Mutations in a minibinder designed against riboflavin synthase

The target is riboflavin synthase.

Target sequence: MFTGIIEQTGTLVGLTDRGGVRRITVEAPGIAWRLREGDSLGVSGVCLTALDPDPTFFHADLAQETLDRTSLGSLAPGAHVNLELPTAAGSPLGGHIVQGHVDATGVMTALDPVIAESSPQFDRQTTDWTLKVRVPENVRQWMVHKGSVAVEGISLTIAAVDGAEIAIAILPLTYWRTNLHTLAVGAPMNIEADVLVKLAAMQMQTQKKSEFELTAEWLVANGY

Starting binder sequence: QEEEEEEALKREIRAYLARRFPGASPEDLNELVRLVARFLRGEELSEEDLEEYFEILLRARRAQ

Folding the sequences together gives this model.
Amino acid sequence: MFTGIIEQTGTLVGLTDRGGVRRITVEAPGIAWRLREGDSLGVSGVCLTALDPDPTFFHADLAQETLDRTSLGSLAPGAHVNLELPTAAGSPLGGHIVQGHVDATGVMTALDPVIAESSPQFDRQTTDWTLKVRVPENVRQWMVHKGSVAVEGISLTIAAVDGAEIAIAILPLTYWRTNLHTLAVGAPMNIEADVLVKLAAMQMQTQKKSEFELTAEWLVANGY
Amino acid sequence: QEEEEEEALKREIRAYLARRFPGASPEDLNELVRLVARFLRGEELSEEDLEEYFEILLRARRAQ
Repeated sequence: MFTGIIEQTGTLVGLTDRGGVRRITVEAPGIAWRLREGDSLGVSGVCLTALDPDPTFFHADLAQETLDRTSLGSLAPGAHVNLELPTAAGSPLGGHIVQGHVDATGVMTALDPVIAESSPQFDRQTTDWTLKVRVPENVRQWMVHKGSVAVEGISLTIAAVDGAEIAIAILPLTYWRTNLHTLAVGAPMNIEADVLVKLAAMQMQTQKKSEFELTAEWLVANGY
Repeated sequence: QEEEEEEALKREIRAYLARRFPGASPEDLNELVRLVARFLRGEELSEEDLEEYFEILLRARRAQ
């Protein structure tokens, strides 16, 4: 289990294809030395198994389903990925429940500084950012104003929902400590919906009708 | 070993749910943890399970 609090980024330094499986090599000197063969870790929101780690690198195998269904299928050498080790004995501060099972791939439609670049107050290092992501229909039911979502494995809060698009306020720390600052508009983005919202939505689907609106309003009011 | 990993998972889920629902009773938190852990393991929850989940969730919110 993960929390969506990213420990650091890694850099893709190699890949090889063999029989529908892609082995990636990730450079991550702050994390790789902590991995053992067979350990699980989050890679941009995808739970992968660490293979043949050394102090600066680790490998992972991407099955065809992972290549087809996640942003990891679009990785090229030099790409940055978000890394999270599973929670151990200590409890992480913040975040939410993240499985590392991507529900869909969305598309970044905007990543803009809150303070306009033309403003005298603009400072790229300290500005907040607005991230916008177009999400596929199969996850829209779970996109709730003030609710949690994992985007590229990052635990984020939905600030607005407008049709197929979600908007998220991004703090400078999140922008610089994750892969977000390396991405451009059009980038594929892994989406994992909040398990608490998924369970609530399943109940609404079994209830048939009138209770759904009250429950959805309750979830929104409490930031699910 | 696998029992230890499952208990560690439940402790993490409980820690999160306790922060999210600070007014929830220990009994309600225990049931939420059980239901969420079953879902995370890939179990299909019945309509009765989903109804129990929702009732406990609402009760936990009202206790805040």

All structures and binding effects described here are computed, not measured.

Round 1. Y16F/F39D/L40F alters three binder residues: Tyr16 lies against target His96 and Ile97, Phe39 against Val195, Lys198, Leu199 and Met202, and Leu40 against Ile97, Gln99 and Val195. Predicted affinity falls sharply, and the starting design remains the parent sequence. No reliable complex emerges. A charged aspartate on a largely nonpolar surface is a plausible cause, but the three effects cannot be separated.

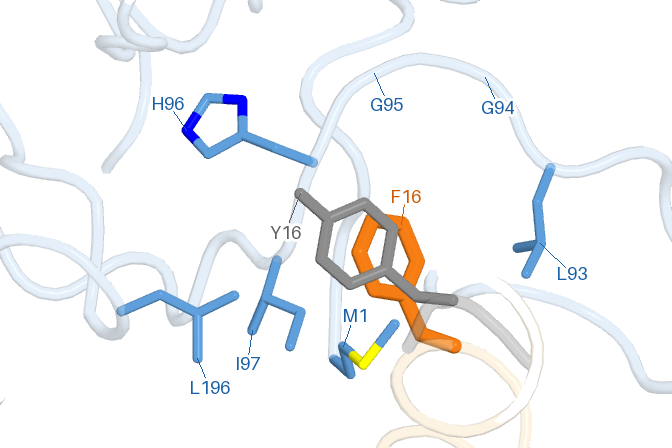
Y16F near target His96 and Ile97, with the old side chain gray, the new one orange and target residues blue. In every panel, a dashed line is a polar contact in that particular model; the description keeps to bonds found in a majority of the models.

Round 2. L17W/L45M replaces Leu17, which contacts target Leu196 from the binder's first helix, and the loop residue Leu45, which grazes target Leu199. The predicted effect is strongly negative, so both mutations are dropped. The binder cannot be placed with confidence. Tryptophan may be too bulky for position 17, although Met45 could also contribute.

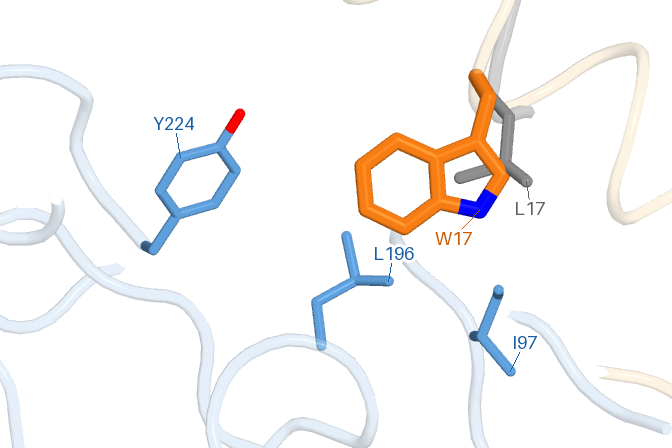
L17W overlaid on the parent's pose, with target Ile97, Leu196 and Tyr224.

Round 3. L17D changes only the leucine that meets target Leu196. The variant ranks far worse and is discarded. Its binding mode is uncertain, but the loss belongs to this one mutation. Aspartate probably pays to shed water beside a leucine that offers its charge no partner.

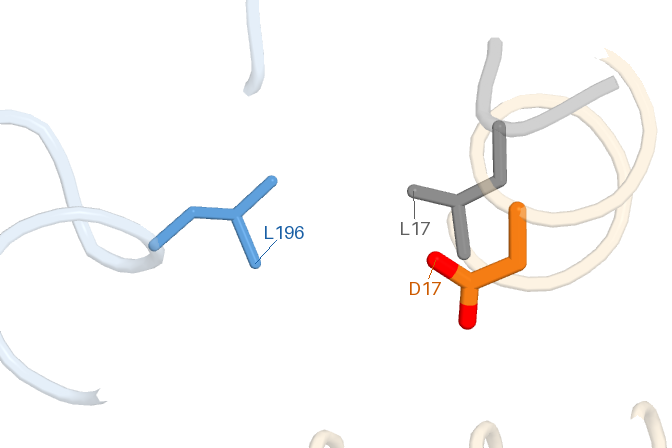
L17D beside target Leu196.

Round 4. E51P falls in the binder's third helix, where Glu51 makes a backbone hydrogen bond with target Gln203. Predicted affinity decreases, and the parent sequence stands. Pro51 only brushes Gln203, and binder Ile13 shifts from target Met1 to Ile97. Proline lacks an amide hydrogen and may distort the helix, which would explain the lost bond.

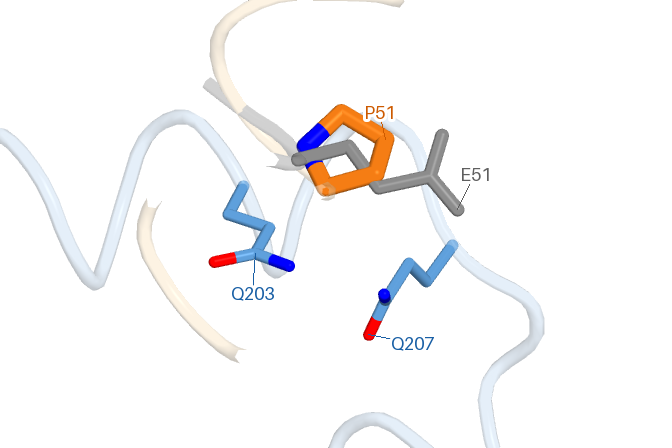
E51P with target Gln203 and Gln207.

Round 5. R19N/F54W replaces Arg19, in marginal contact with target Gly94, and Phe54, which rests on target Gln203 and Thr215. Predicted affinity is essentially unchanged, and neither mutation is kept. Asn19 reaches target Leu93, while Trp54 keeps Gln203 and trades Thr215 for Trp218 and Asn222. Binder Phe21 loses target Tyr224, so gains and losses may cancel.

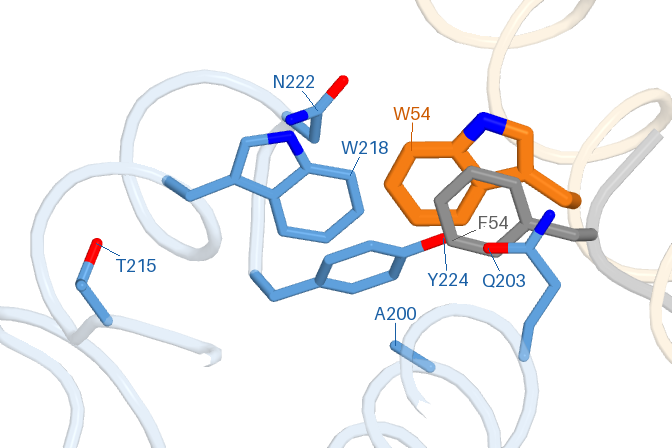
F54W among target Gln203, Thr215, Trp218 and Asn222.

Round 6. F39Y/L40Q/R61I changes Phe39 and Leu40, which flank target Val195 from the second helix, and Arg61, which lies on target Trp218 and Asn222. Predicted affinity rises, and this variant becomes the parent sequence. Tyr39 retains target Val195, Leu199 and Met202 but not Lys198. Gln40 preserves the leucine's backbone hydrogen bond to target Gln99, Ile61 scarcely reaches Asn222, and binder Arg20 gains a hydrogen bond to the backbone of target Tyr224. Keeping a ring at 39 while placing a polar residue beside Gln99 may help, but no mutation can be credited individually.

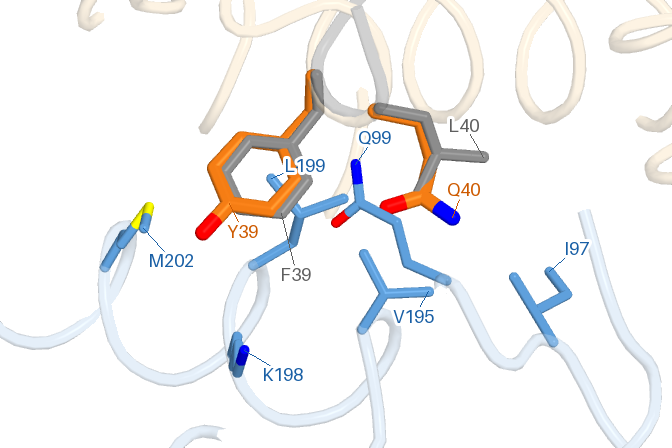
F39Y and L40Q facing target Gln99, Val195, Leu199 and Met202.

Round 7. L57F enlarges a third-helix residue that, in the current parent, just reaches target Ala200. The predicted effect is positive, and Phe57 is carried forward. The ring contacts target Ala200, Leu219 and Tyr224, and binder Arg62 gains a hydrogen bond to target Asn222, although the Arg20 bond to Tyr224 and the Gln40 bond to Gln99 disappear. In this background, the ring probably fills nonpolar space that leucine leaves open.

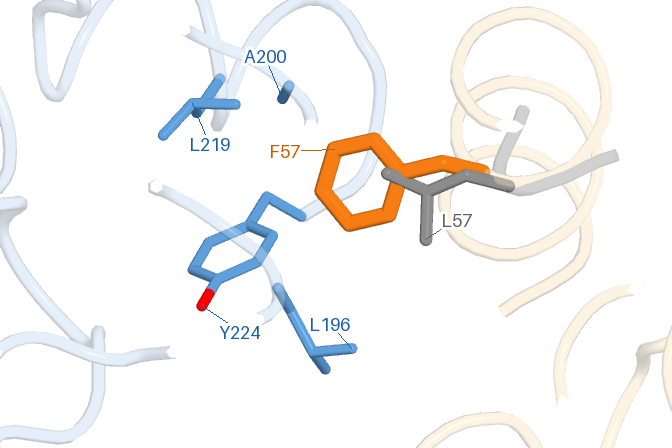
L57F with target Ala200, Leu219 and Tyr224.

Round 8. Y39N/Y53M replaces two tyrosines. Tyr39 covers target Val195, Leu199 and Met202, while Tyr53 sits on Leu196, Leu199 and Ala200 and hydrogen-bonds to the Leu196 backbone. Predicted affinity falls steeply, and the parent is retained. The model finds no dependable pose. Losing both rings probably uncovers much of this nonpolar target helix.

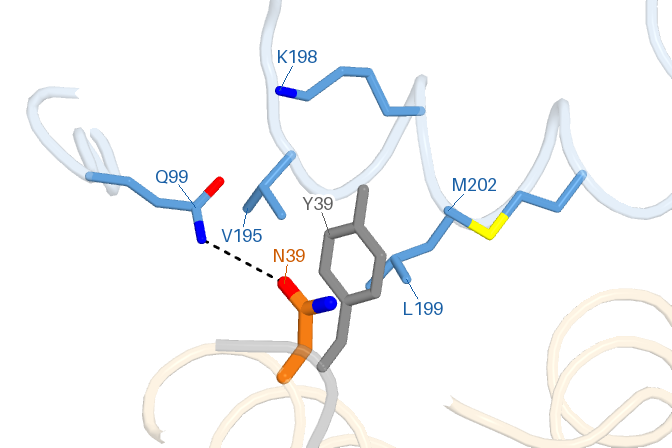
Y39N near target Val195, Leu199 and Met202.

Round 9. F21I/Y53M pairs the same Tyr53 mutation with a change at Phe21, a binder loop residue touching target Leu196. This combination ranks much worse and is not adopted. The binder's placement is again unresolved. Y53M, shared with round 8, is a natural suspect because methionine supplies neither ring nor hydroxyl, but it is not tested alone.

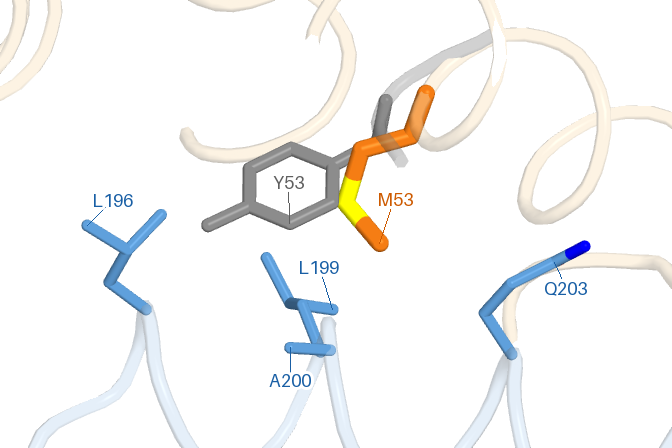
Y53M beside target Leu196, Leu199 and Ala200.

Round 10. V36A/L50F/Y53W alters Val36, at the edge of target Ile97, Val195, Leu196 and Leu199; Leu50, on target Met202 and Gln203; and Tyr53, bonded to the target Leu196 backbone. A large decrease in predicted affinity leaves the parent unchanged. With no trustworthy complex, contacts cannot explain the result. Two larger rings may crowd the target helix, and Ala36 may loosen the binder's core.

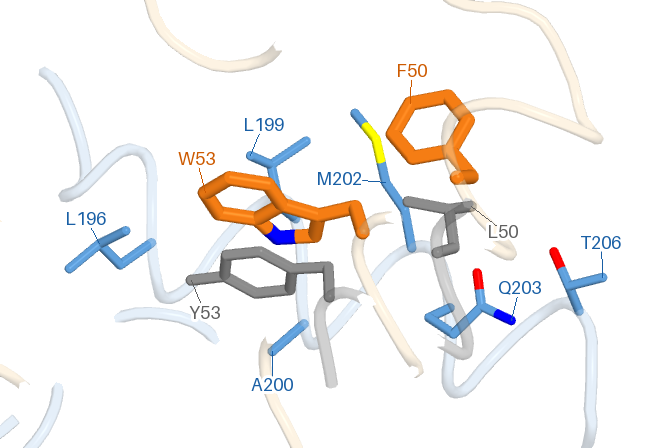
Y53W and L50F along target Leu196, Leu199, Met202 and Gln203.

Round 11. Y16I/E51R replaces Tyr16, on target His96 and Ile97, and Glu51, now only lightly touching target Gln203. Predicted affinity increases, and both mutations enter the parent sequence. Ile16 keeps both of the tyrosine's partners, Arg51 makes a backbone hydrogen bond with Gln203, and binder Leu17 gains target Ile97. The smaller residue at 16 may let the first helix settle against this target loop, though either mutation could be responsible.

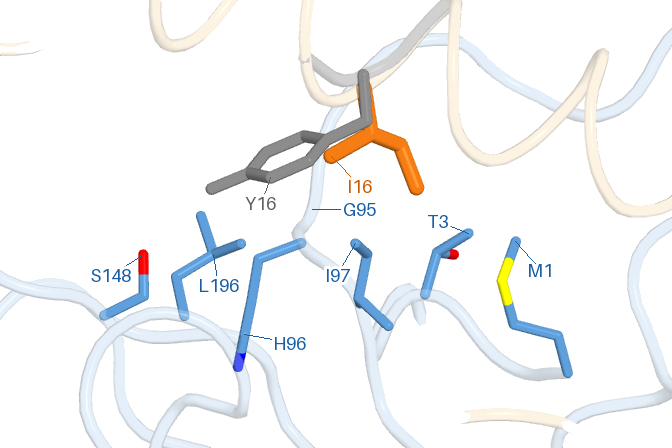
Y16I against target His96 and Ile97.

Round 12. F54M/F57L exchanges Phe54, which contacts target Ala200, Gln203, Met204 and Trp218, and Phe57, which contacts Ala200, Leu219 and Tyr224. The variant ranks better and becomes the new parent. Met54 keeps all of its predecessor's partners except Met204, while Leu57 only grazes Ala200 and Leu219. Binder Arg19 gains target Leu93, and Arg51 loses its hydrogen bond. These contacts do not readily explain the gain. Flexible methionine may fit better, and the benefit of Phe57 may depend on the surrounding sequence.

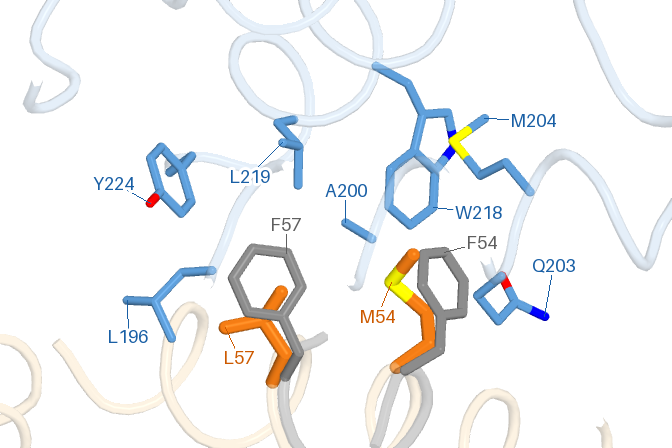
F54M and F57L near target Ala200, Gln203, Trp218 and Leu219.

Round 13. L17Y puts an aromatic ring in place of the leucine contacting target Ile97 and Leu196. Predicted affinity falls, so Leu17 stays. Tyr17 touches the same two residues, and no lost contact accounts for the decline. Together with the tryptophan and aspartate variants, this suggests a site suited to a medium-sized nonpolar side chain.

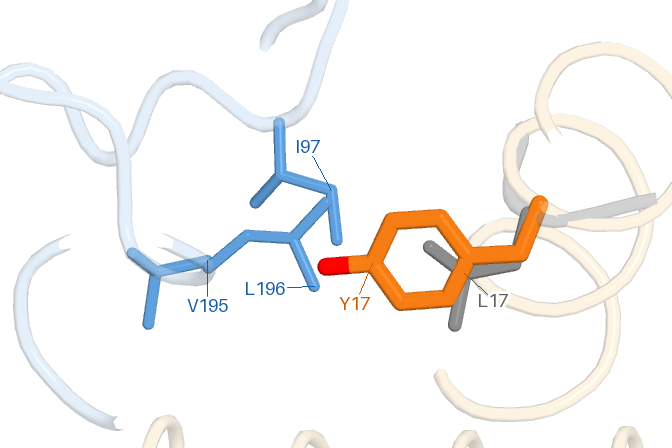
L17Y with target Ile97 and Leu196.

Round 14. I16Y/Y53F changes Ile16, on target His96 and Ile97, and removes the hydroxyl from Tyr53, which bonds to the target Leu196 backbone. The predicted effect is negative, and the pair is set aside. Phe53 retains target Leu196 and Leu199 but loses the hydrogen bond and Ala200. Tyr16 adds target Gly95, while binder Leu17 loses Ile97. Several contacts form elsewhere, including a backbone hydrogen bond between binder Gln40 and target Gln99. The missing hydroxyl, the bulkier residue at 16 or both may outweigh them.

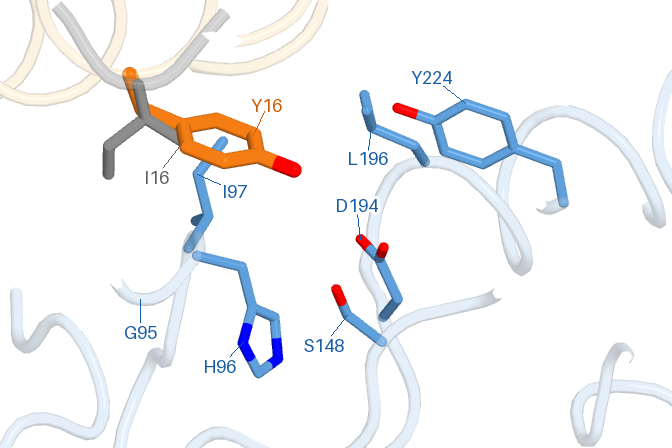
I16Y beside target Gly95, His96 and Ile97.

Round 15. R19M/E47M replaces Arg19, which lies along target Leu93 and Gly94 and hydrogen-bonds to the Gly94 backbone, and Glu47, which touches target Thr206. The variant ranks worse, and the parent is kept. Met47 still meets Thr206, but Met19 contacts only Gly94 and makes no hydrogen bond. That loss is a plausible cause, although removing the charge at 47 may also matter.

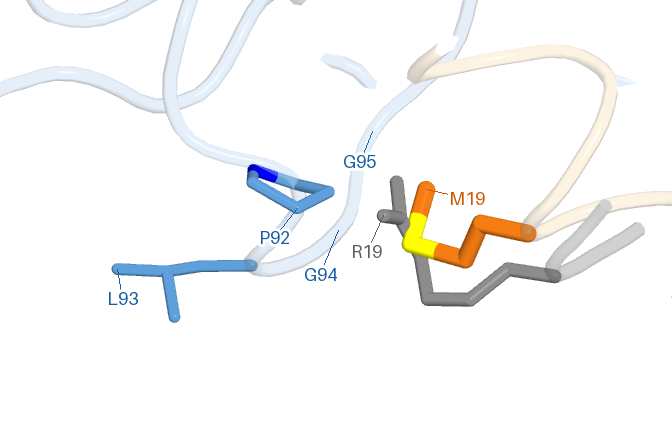
R19M near target Leu93 and Gly94.

The best design comes from round 12. It carries Y16I/F39Y/L40Q/E51R/F54M/R61I, with position 57 back at its original leucine. It has a confidently modelled interface and far higher predicted affinity than the starting design.

Final binder sequence: QEEEEEEALKREIRAILARRFPGASPEDLNELVRLVARYQRGEELSEEDLREYMEILLRAIRAQ

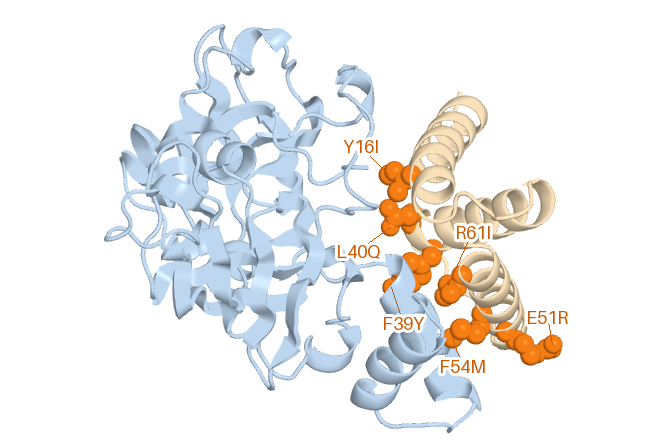
The final complex, with the target pale blue, the binder pale orange and side chains that differ from the start shown as orange spheres.

The predictions favor a binder that covers the largely nonpolar target helix running from Val195 to Gln203. Binder Tyr53 appears central, combining a ring with a hydrogen bond to the target Leu196 backbone. Every variant replacing it ranks worse, though each carries other mutations. Around it, the favored design has leucine at 17 and phenylalanine at 21 against target Leu196, an aromatic ring at 39 over Val195, Leu199 and Met202, and nonpolar residues at 50, 54 and 58 reaching from Met202 to Trp218. Position 57 accepts leucine or phenylalanine, depending on context.

Along the target loop from Leu93 to Gln99, the predictions favor compact isoleucine at binder position 16 and hydrogen-bonding side chains at 19 and 40, although these preferences come from combined mutations. They most clearly disfavor aspartate or tyrosine at 17 and proline at 51, and more tentatively tryptophan at 17 and small polar residues at 39.